# A nanobody against a Sutterella thioredoxin family protein

The target was a thioredoxin family protein from Sutterella: MSDSRAILELTRRIASGSPVFLFFSGSWCGACRAMKPLFLSAAKNHSARAEFAVADIEEATYLAADCGVSSLPAIVFFKGGEDVDMLAGRFAAGELEAFITRMLA

The starting nanobody, numbered sequentially along its chain, was: QVQLQESGGGLVQAGGSLRLSCAASGITIRDAIAAWYRQTPGKQRERIAIIYDPTNIDYVDSVKGRFTISRDDAKNTMYLQMNSLIPEDTAVYYCNLYRKYNDTYDFFWGRGTQVTVSS

Predicted complex (target, then binder):
Amino acid sequence: MSDSRAILELTRRIASGSPVFLFFSGSWCGACRAMKPLFLSAAKNHSARAEFAVADIEEATYLAADCGVSSLPAIVFFKGGEDVDMLAGRFAAGELEAFITRMLA
Amino acid sequence: QVQLQESGGGLVQAGGSLRLSCAASGITIRDAIAAWYRQTPGKQRERIAIIYDPTNIDYVDSVKGRFTISRDDAKNTMYLQMNSLIPEDTAVYYCNLYRKYNDTYDFFWGRGTQVTVSS
């Protein structure tokens, strides 16, 4: 099975240079389930300035490999068609907020 | 340092069999979620078989009944037995391990091994 159509469409928006925060997750990953609500809450506060999307690692395998993701959970920020930086592992809400602010500065 | 090395790929006629191996170093395969993926040109990598634990193994429909994923903890090696091969099975096959680290995961890929099924 290839990655979902939604992931392919997201890849096109990334390639166009749109700013995107992408949360890589796995259904079997406890920290992913715990961190996802923090990511989605931050998305509400910042959606005017960037796209926030969630990808299941089992569906987004090639994208994860292309941007060097080697752990879950991970948030990768894309801008100008390239991966810029990532926040990996568990994070506090303030840590996520600081990452988003730094990426969008 | 984790390294995964696939072997066992090659050219085989339709109806034939191959066994792929993935030897792991720097990681204990017993402690990992182990999977096989494959990729055909122009398409995205697809998970075809996964061992979450010894009692929880899953396959995609297209290989179910023909392919068997297994592991040998003593040899620290994962296998994919592929029977009744068809040309549509032609792909690069990758092994993949997810290592649990508290409640997070690290994951590792092999370099891939080519399987070509001729009609």

Every structure and binding outcome described here was computed rather than measured.

## The surface around target Trp28

The first mutant changed binder Ile50 to Glu and Tyr105 to Phe, and predicted binding was reduced. Ile50, in CDR2, had only grazed target Glu58, while Tyr105, in CDR3, lay against target Trp28 and Cys29 and shared a backbone hydrogen bond with Leu72. The mutant could not be placed reliably. A new carboxylate near Glu58 may have been repelled, or the tyrosine hydroxyl may have been missed. The starting sequence remained the working design.

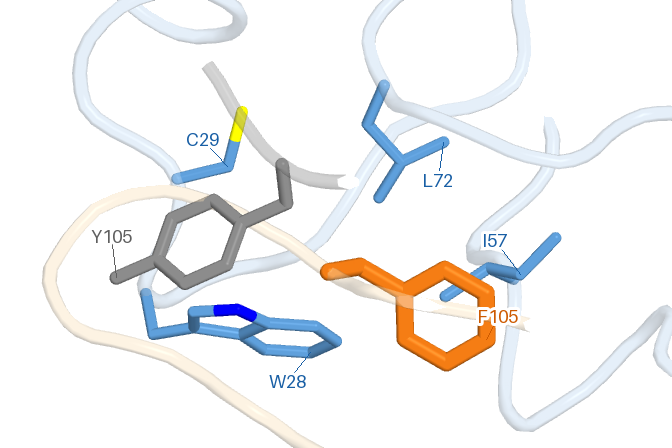
Tyr105 to Phe is shown with target Trp28, Cys29, Ile57 and Leu72, with the old side chain gray, the new one orange and the target residues blue. Only one of the repeated predictions is pictured each time, with dashes for its possible hydrogen bonds; a bond that most other predictions lack is treated as absent in the text.

Changing binder Tyr52 to Gln and Tyr98 to Phe was predicted to be damaging. Both tyrosines had rested against target Trp28, and Tyr98 also reached Ile57. No trustworthy pose emerged, but a flexible amide would plausibly cover an indole less well than an aromatic ring does. The hydroxyl lost at 98 could also have mattered, and neither change was kept.

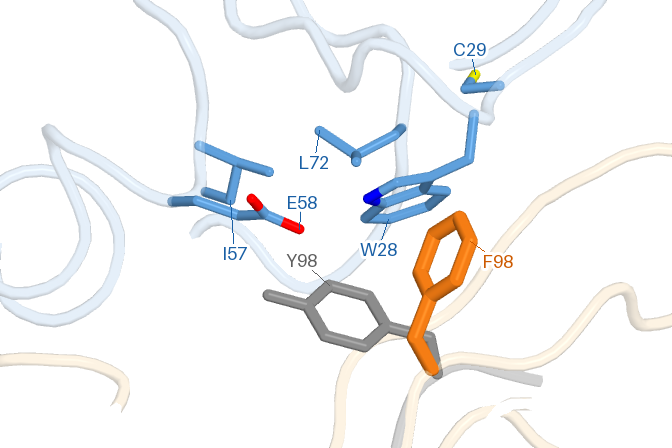
Tyr98 to Phe is overlaid on the working design's pose beside target Trp28, Cys29, Ile57, Glu58 and Leu72.

## The target loop from Val69 to Leu72

With binder Ile33 to Glu and Phe107 to Met, the modelled interface deteriorated. Ile33 had touched target Trp28. Phe107 had nestled against target Ile57 and the stretch from Val69 to Leu72, its backbone hydrogen-bonded to that of Ser70. The new contacts were uncertain, though burying a charge against tryptophan is generally costly, and methionine is floppier than the ring it replaced.

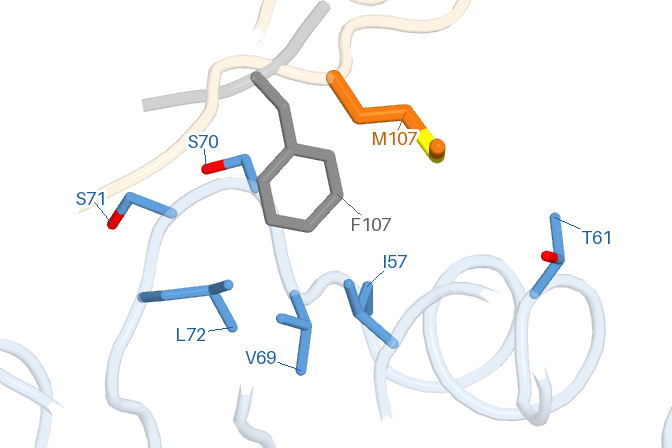
Phe107 to Met is shown among target Ile57, Thr61, Val69, Ser70, Ser71 and Leu72.

The modelled interaction got weaker when binder Tyr52 to Asn was paired with Phe107 to Tyr. The complex had no dependable geometry, so any explanation rests on the old contacts. Asparagine may have been too short to reach target Trp28, and the added hydroxyl at 107 may have lacked a partner near the nonpolar side chains of target Ile57, Val69 and Leu72.

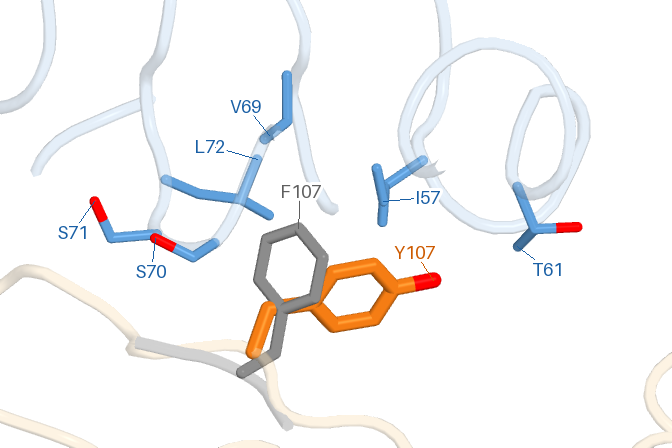
Phe107 to Tyr appears with target Ile57, Thr61, Val69, Ser70, Ser71 and Leu72.

## CDR3 beside target Ala31 and Arg90

Binder Asp103 to Val and Thr104 to Trp, again made on the starting sequence, reduced predicted binding. Asp103 had formed a salt bridge with target Arg90 and a backbone hydrogen bond with Ala31, while Thr104 sat against target Ala31 and Pro73. Valine cannot make that salt bridge, and tryptophan may have been too bulky for the threonine's place, but the model was too uncertain to distinguish these effects.

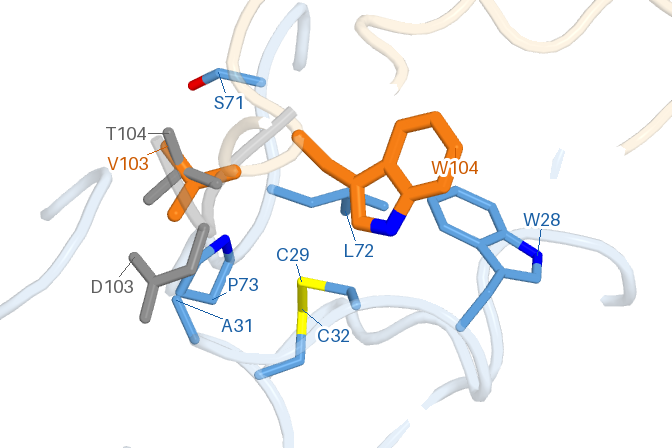
Asp103 to Val and Thr104 to Trp are laid onto the working design's pose with target Trp28, Cys29, Ala31, Cys32, Ser71, Leu72 and Pro73.

The next mutant, binder Tyr98 to Val with Asp103 to Asn, was predicted to be damaging. Its position on the target was unresolved. Valine offers much less surface than the ring that had spanned target Trp28 and Ile57. Asparagine keeps the shape of aspartate but gives up the charge that had attracted target Arg90, so either loss could have been responsible.

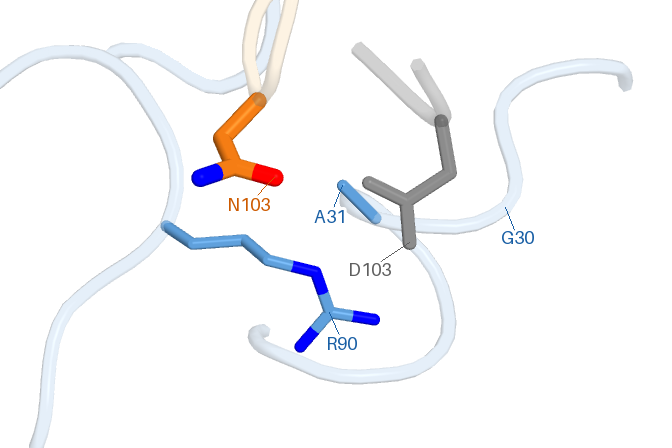
Asp103 to Asn is superimposed on the working design's pose near target Gly30, Ala31 and Arg90.

## Along the CDR3 contact strip

The modelled interface deteriorated with binder Thr104 to Glu and Phe107 to Leu. Glutamate brought a charge to a position that had faced nonpolar target Ala31 and Pro73, which was probably unfavorable. Leucine kept a hydrophobic group available for target Ile57 and Leu72, but without a credible pose its fit could not be judged.

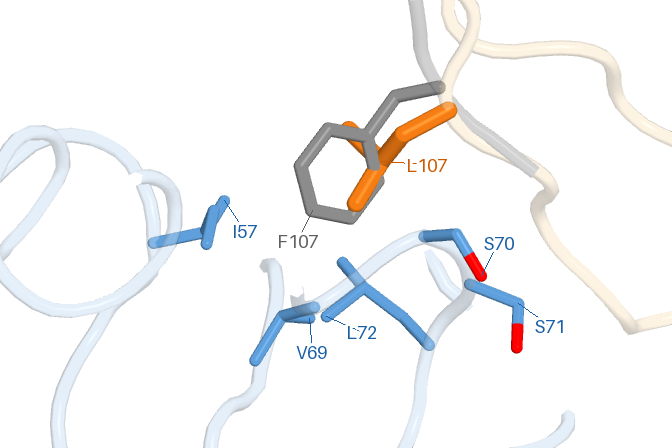
Phe107 to Leu is drawn with target Ile57, Val69, Ser70, Ser71 and Leu72.

Predicted binding was reduced by binder Ile33 to Tyr together with Phe107 to Gly. Glycine removed the entire side chain that had met target Ile57 and the Ser70 loop, and may have loosened the backbone that paired with Ser70. Tyrosine at 33 could have crowded target Trp28. The prediction settled on no clear arrangement in which to check either idea.

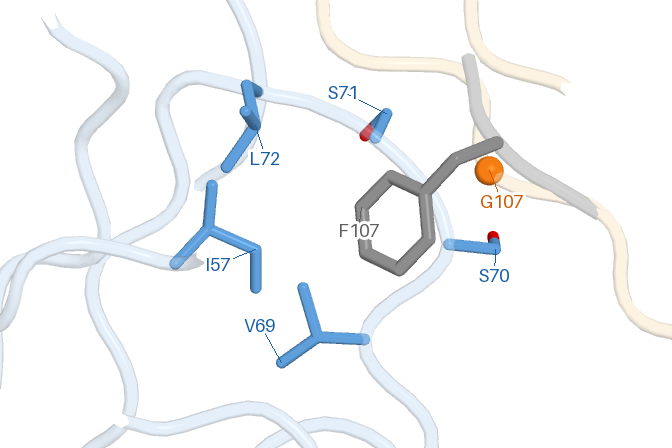
Phe107 to Gly is overlaid on the working design's pose with target Ile57, Val69, Ser70, Ser71 and Leu72.

Combining binder Tyr52 to Arg with Asp103 to Trp made the modelled interaction weaker. Arginine can stack on a tryptophan, so each new residue had a conceivable partner, in target Trp28 and Arg90 respectively, yet no reliable complex was predicted. Such stacking depends on geometry, and it apparently did not make up for the original ring contact and salt bridge.

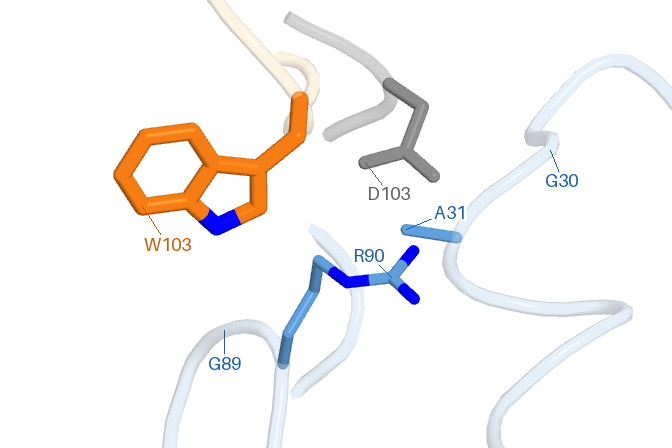
Asp103 to Trp is shown beside target Gly30, Ala31, Gly89 and Arg90.

## Near target Glu58 and Ser70

Binder Ile50 to Arg and Asp106 to Ser were together predicted to be damaging. Both original residues had been peripheral, with Ile50 brushing target Glu58 and Asp106 brushing target Ser70 and Ser71. Arginine might have paired with Glu58, but there was no convincing pose to support that. These faint contacts did not explain the result.

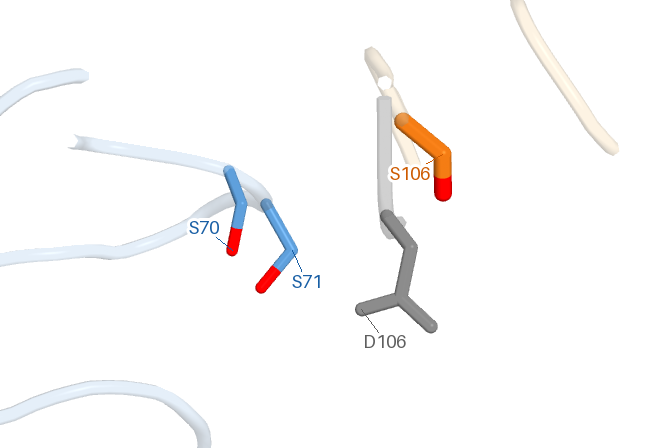
Asp106 to Ser appears next to target Ser70 and Ser71.

When binder Asp103 to His was combined with Phe107 to Tyr, predicted binding was reduced. The binding mode was poorly defined. Histidine carries no negative charge to offer target Arg90, and tyrosine again added a polar tip near target Ile57 and Leu72. Every replacement of Asp103 had removed the charge and accompanied a setback, which suggested a useful salt bridge, though a second change was always present.

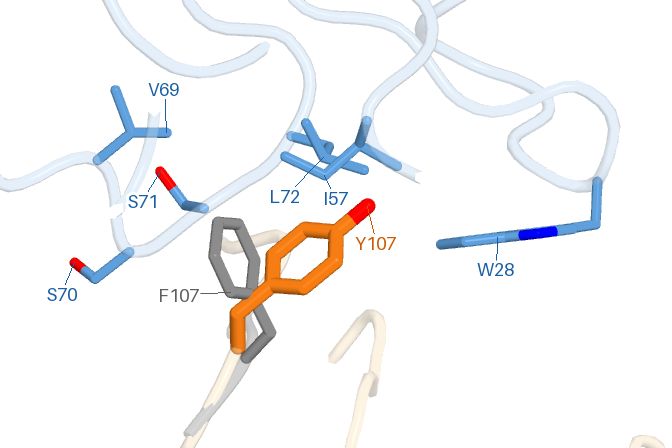
Phe107 to Tyr is laid onto the working design's pose among target Trp28, Ile57, Val69, Ser70, Ser71 and Leu72.

The modelled interaction got weaker with binder Tyr52 to Asn and Asp106 to Gln. Tyr52 had made a real contact with target Trp28, whereas Asp106 only skimmed target Ser70 and Ser71, so the missing ring was the more obvious suspect. With the mutant's placement in doubt, an effect of residue 106 on the shape of CDR3 could not be excluded.

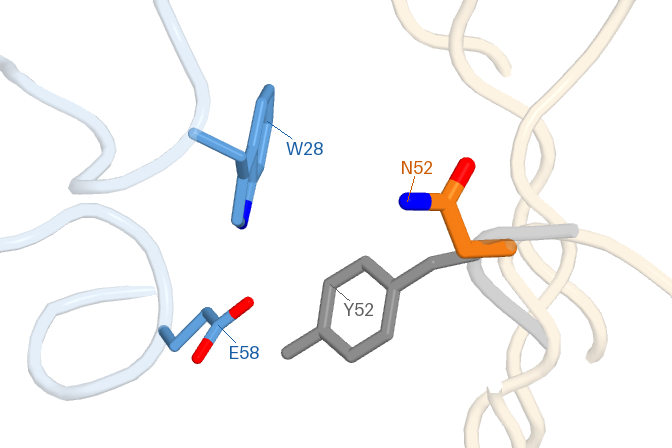
Tyr52 to Asn is superimposed on the working design's pose beside target Trp28 and Glu58.

## The patch formed by target Trp28 and Ile57

Changing binder Tyr98 to Val and Thr104 to Ile caused the modelled interface to deteriorate. No new contacts could be assigned with confidence. Isoleucine seemed a reasonable match for target Ala31 and Pro73, although it is larger than threonine and lacks the hydroxyl. Valine at 98 may again have left target Trp28 and Ile57 poorly covered.

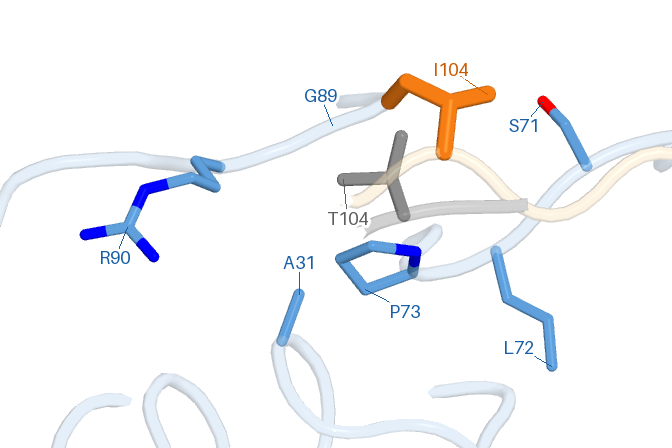
Thr104 to Ile is drawn with target Ala31, Ser71, Leu72, Pro73, Gly89 and Arg90.

The pairing of binder Ile50 to Pro with Tyr52 to Phe was predicted to be damaging. Phenylalanine preserved the ring that had met target Trp28, losing only the hydroxyl. Proline lacks a backbone NH and may have distorted the strand leading to residue 52, even though Ile50 itself scarcely reached target Glu58. The complex was too ill-defined to confirm this.

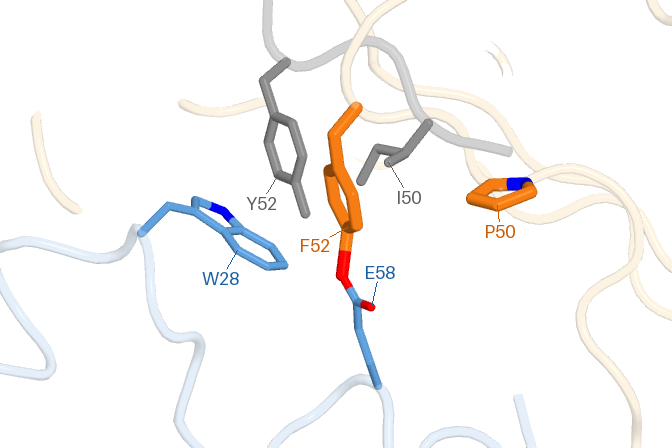
Tyr52 to Phe and Ile50 to Pro are shown with target Trp28 and Glu58.

Binder Ile33 to Arg with Phe107 to Leu reduced predicted binding. A compact hydrophobic neighbor of target Trp28 became long and charged, and the ring against target Ile57 and the Ser70 loop became a smaller branched group. Either could have spoiled the fit, and the mutant found no well-defined seat on the target.

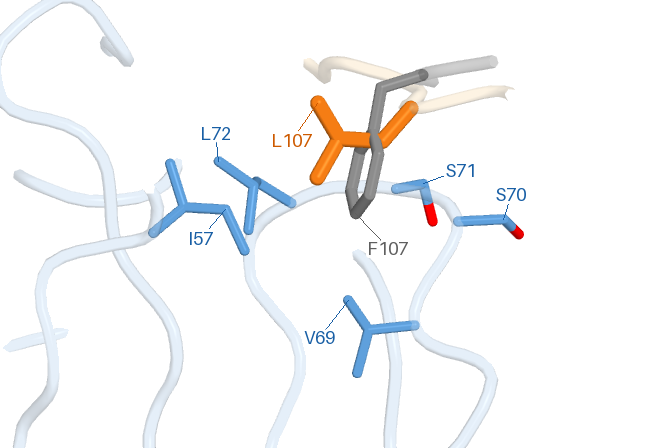
Phe107 to Leu appears among target Ile57, Val69, Ser70, Ser71 and Leu72.

With binder Tyr52 to Leu and Phe107 to Leu, the modelled interaction got weaker. Both positions remained able to make hydrophobic contacts, 52 with target Trp28 and 107 with target Ile57 and Leu72, but the pose was unreliable. Shape probably mattered as well as hydrophobicity at one or both sites. The working design was still the starting nanobody.

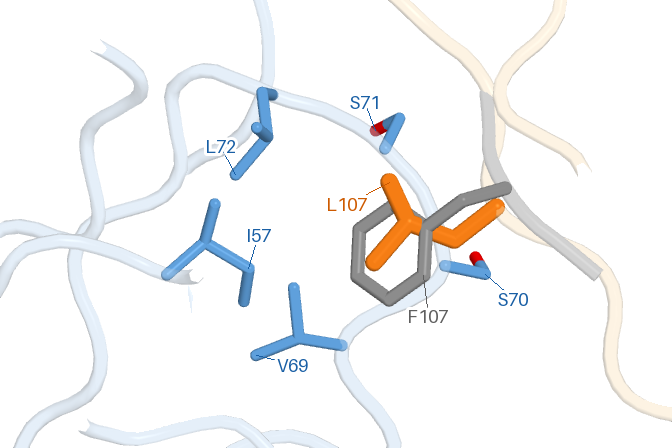
Phe107 to Leu is shown against target Ile57, Val69, Ser70, Ser71 and Leu72.

Changing binder Asp31 to Gly and Phe107 to Ile greatly improved predicted binding. Ile107 kept the contacts with target Ile57, Ser70, Ser71 and Leu72 and the backbone hydrogen bond to Ser70, giving up only Val69. Binder residue 31, in CDR1, had no persistent target contact before or after, so the contacts at these two positions did not explain the gain.

Unlike the other residues tried at 107, isoleucine branches at its beta carbon, which favors an extended backbone and may have steadied the pairing with target Ser70. Alternatively, glycine may have let CDR1 relax. Neither change was tested alone, and both entered the working design.

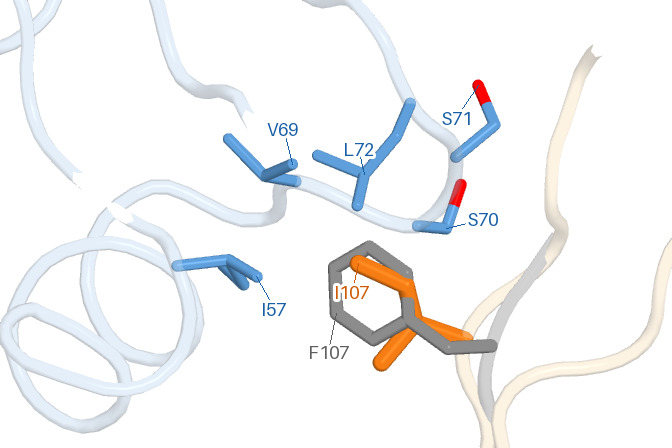
Phe107 to Ile is drawn with target Ile57, Val69, Ser70, Ser71 and Leu72.

## The CDR3 turn and its neighbors

On this new background, binder Tyr52 to Val with Tyr105 to Asn was predicted to be severely damaging. In the working design, Tyr52 lay against target Trp28 and now also touched and hydrogen-bonded to Glu58. Tyr105 covered target Trp28 and Cys29 while its backbone paired with Leu72. The mutant had no reliable pose, plausibly because two aromatic neighbors of Trp28 and the bond to Glu58 were removed at once. Both changes were discarded.

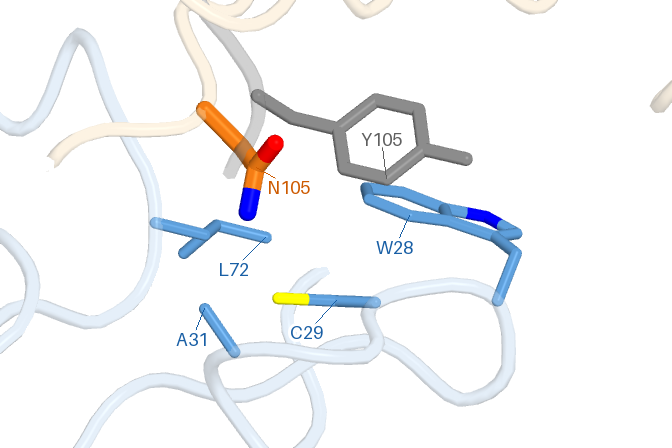
Tyr105 to Asn is shown beside target Trp28, Cys29, Ala31 and Leu72.

With binder Lys100 to Glu and Asn102 to Asp, the modelled interface improved. Neither CDR3 position made a lasting target contact before or after, so direct interactions did not account for the result. The added negative charge may have suited the neighborhood of target Arg90 at a distance, or altered the loop's preferred shape. The separate contributions were unknown, and both changes were kept.

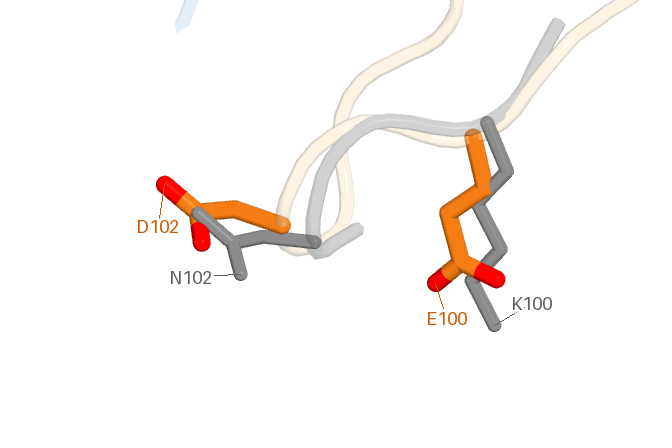
Lys100 to Glu and Asn102 to Asp are shown, with no target residue close enough to be drawn.

## The whole interface

The best design carried Asp31 to Gly, Lys100 to Glu, Asn102 to Asp and Phe107 to Ile: QVQLQESGGGLVQAGGSLRLSCAASGITIRGAIAAWYRQTPGKQRERIAIIYDPTNIDYVDSVKGRFTISRDDAKNTMYLQMNSLIPEDTAVYYCNLYREYDDTYDIFWGRGTQVTVSS

Its predicted binding was greatly improved over the start, although the interface was modelled with only moderate confidence.

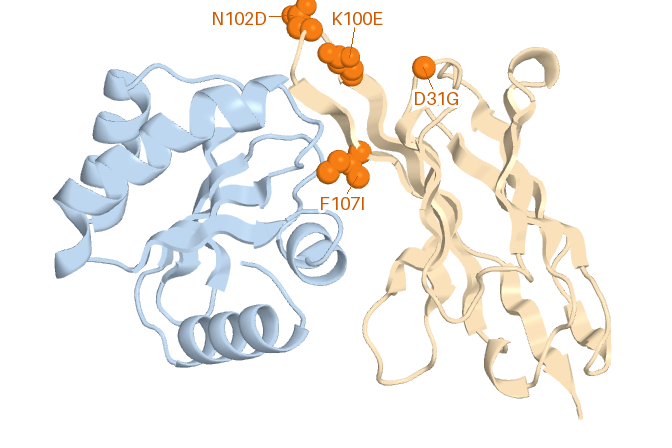
The whole final complex is shown with the target pale blue, the binder pale orange and the side chains that differ from the start as orange spheres.

The predictions favored a hydrophobic, largely aromatic enclosure for target Trp28, built from binder Ile33, Tyr52, Tyr98 and Tyr105. Tyrosine also supplied polar contacts there, with Tyr52 hydrogen-bonding to target Glu58 and Tyr105 to the backbone of Trp28. CDR3 was anchored by backbone hydrogen bonds from binder residues 103, 105 and 107 to target Ala31, Leu72 and Ser70, respectively. Along that strip, the favored binder had an aspartate at 103 for target Arg90, a small threonine at 104 against Ala31, and an isoleucine at 107, which arrived together with binder Gly31. From the framework, Arg47 formed a salt bridge with target Glu58, while Tyr37 and Trp109 rested against target Thr61, though these three were never varied.

The predictions disfavored mutants that stripped rings from around target Trp28, put a charge at binder position 33 or 104, removed the charge of Asp103, or replaced Ile50 with a charged residue or proline. Because all changes came in pairs, these are cautions about combinations and only suggestive for single residues. Loop positions outside the contact surface also deserve attention, since acidic residues at binder 100 and 102 were together predicted to be advantageous without steadily touching the target.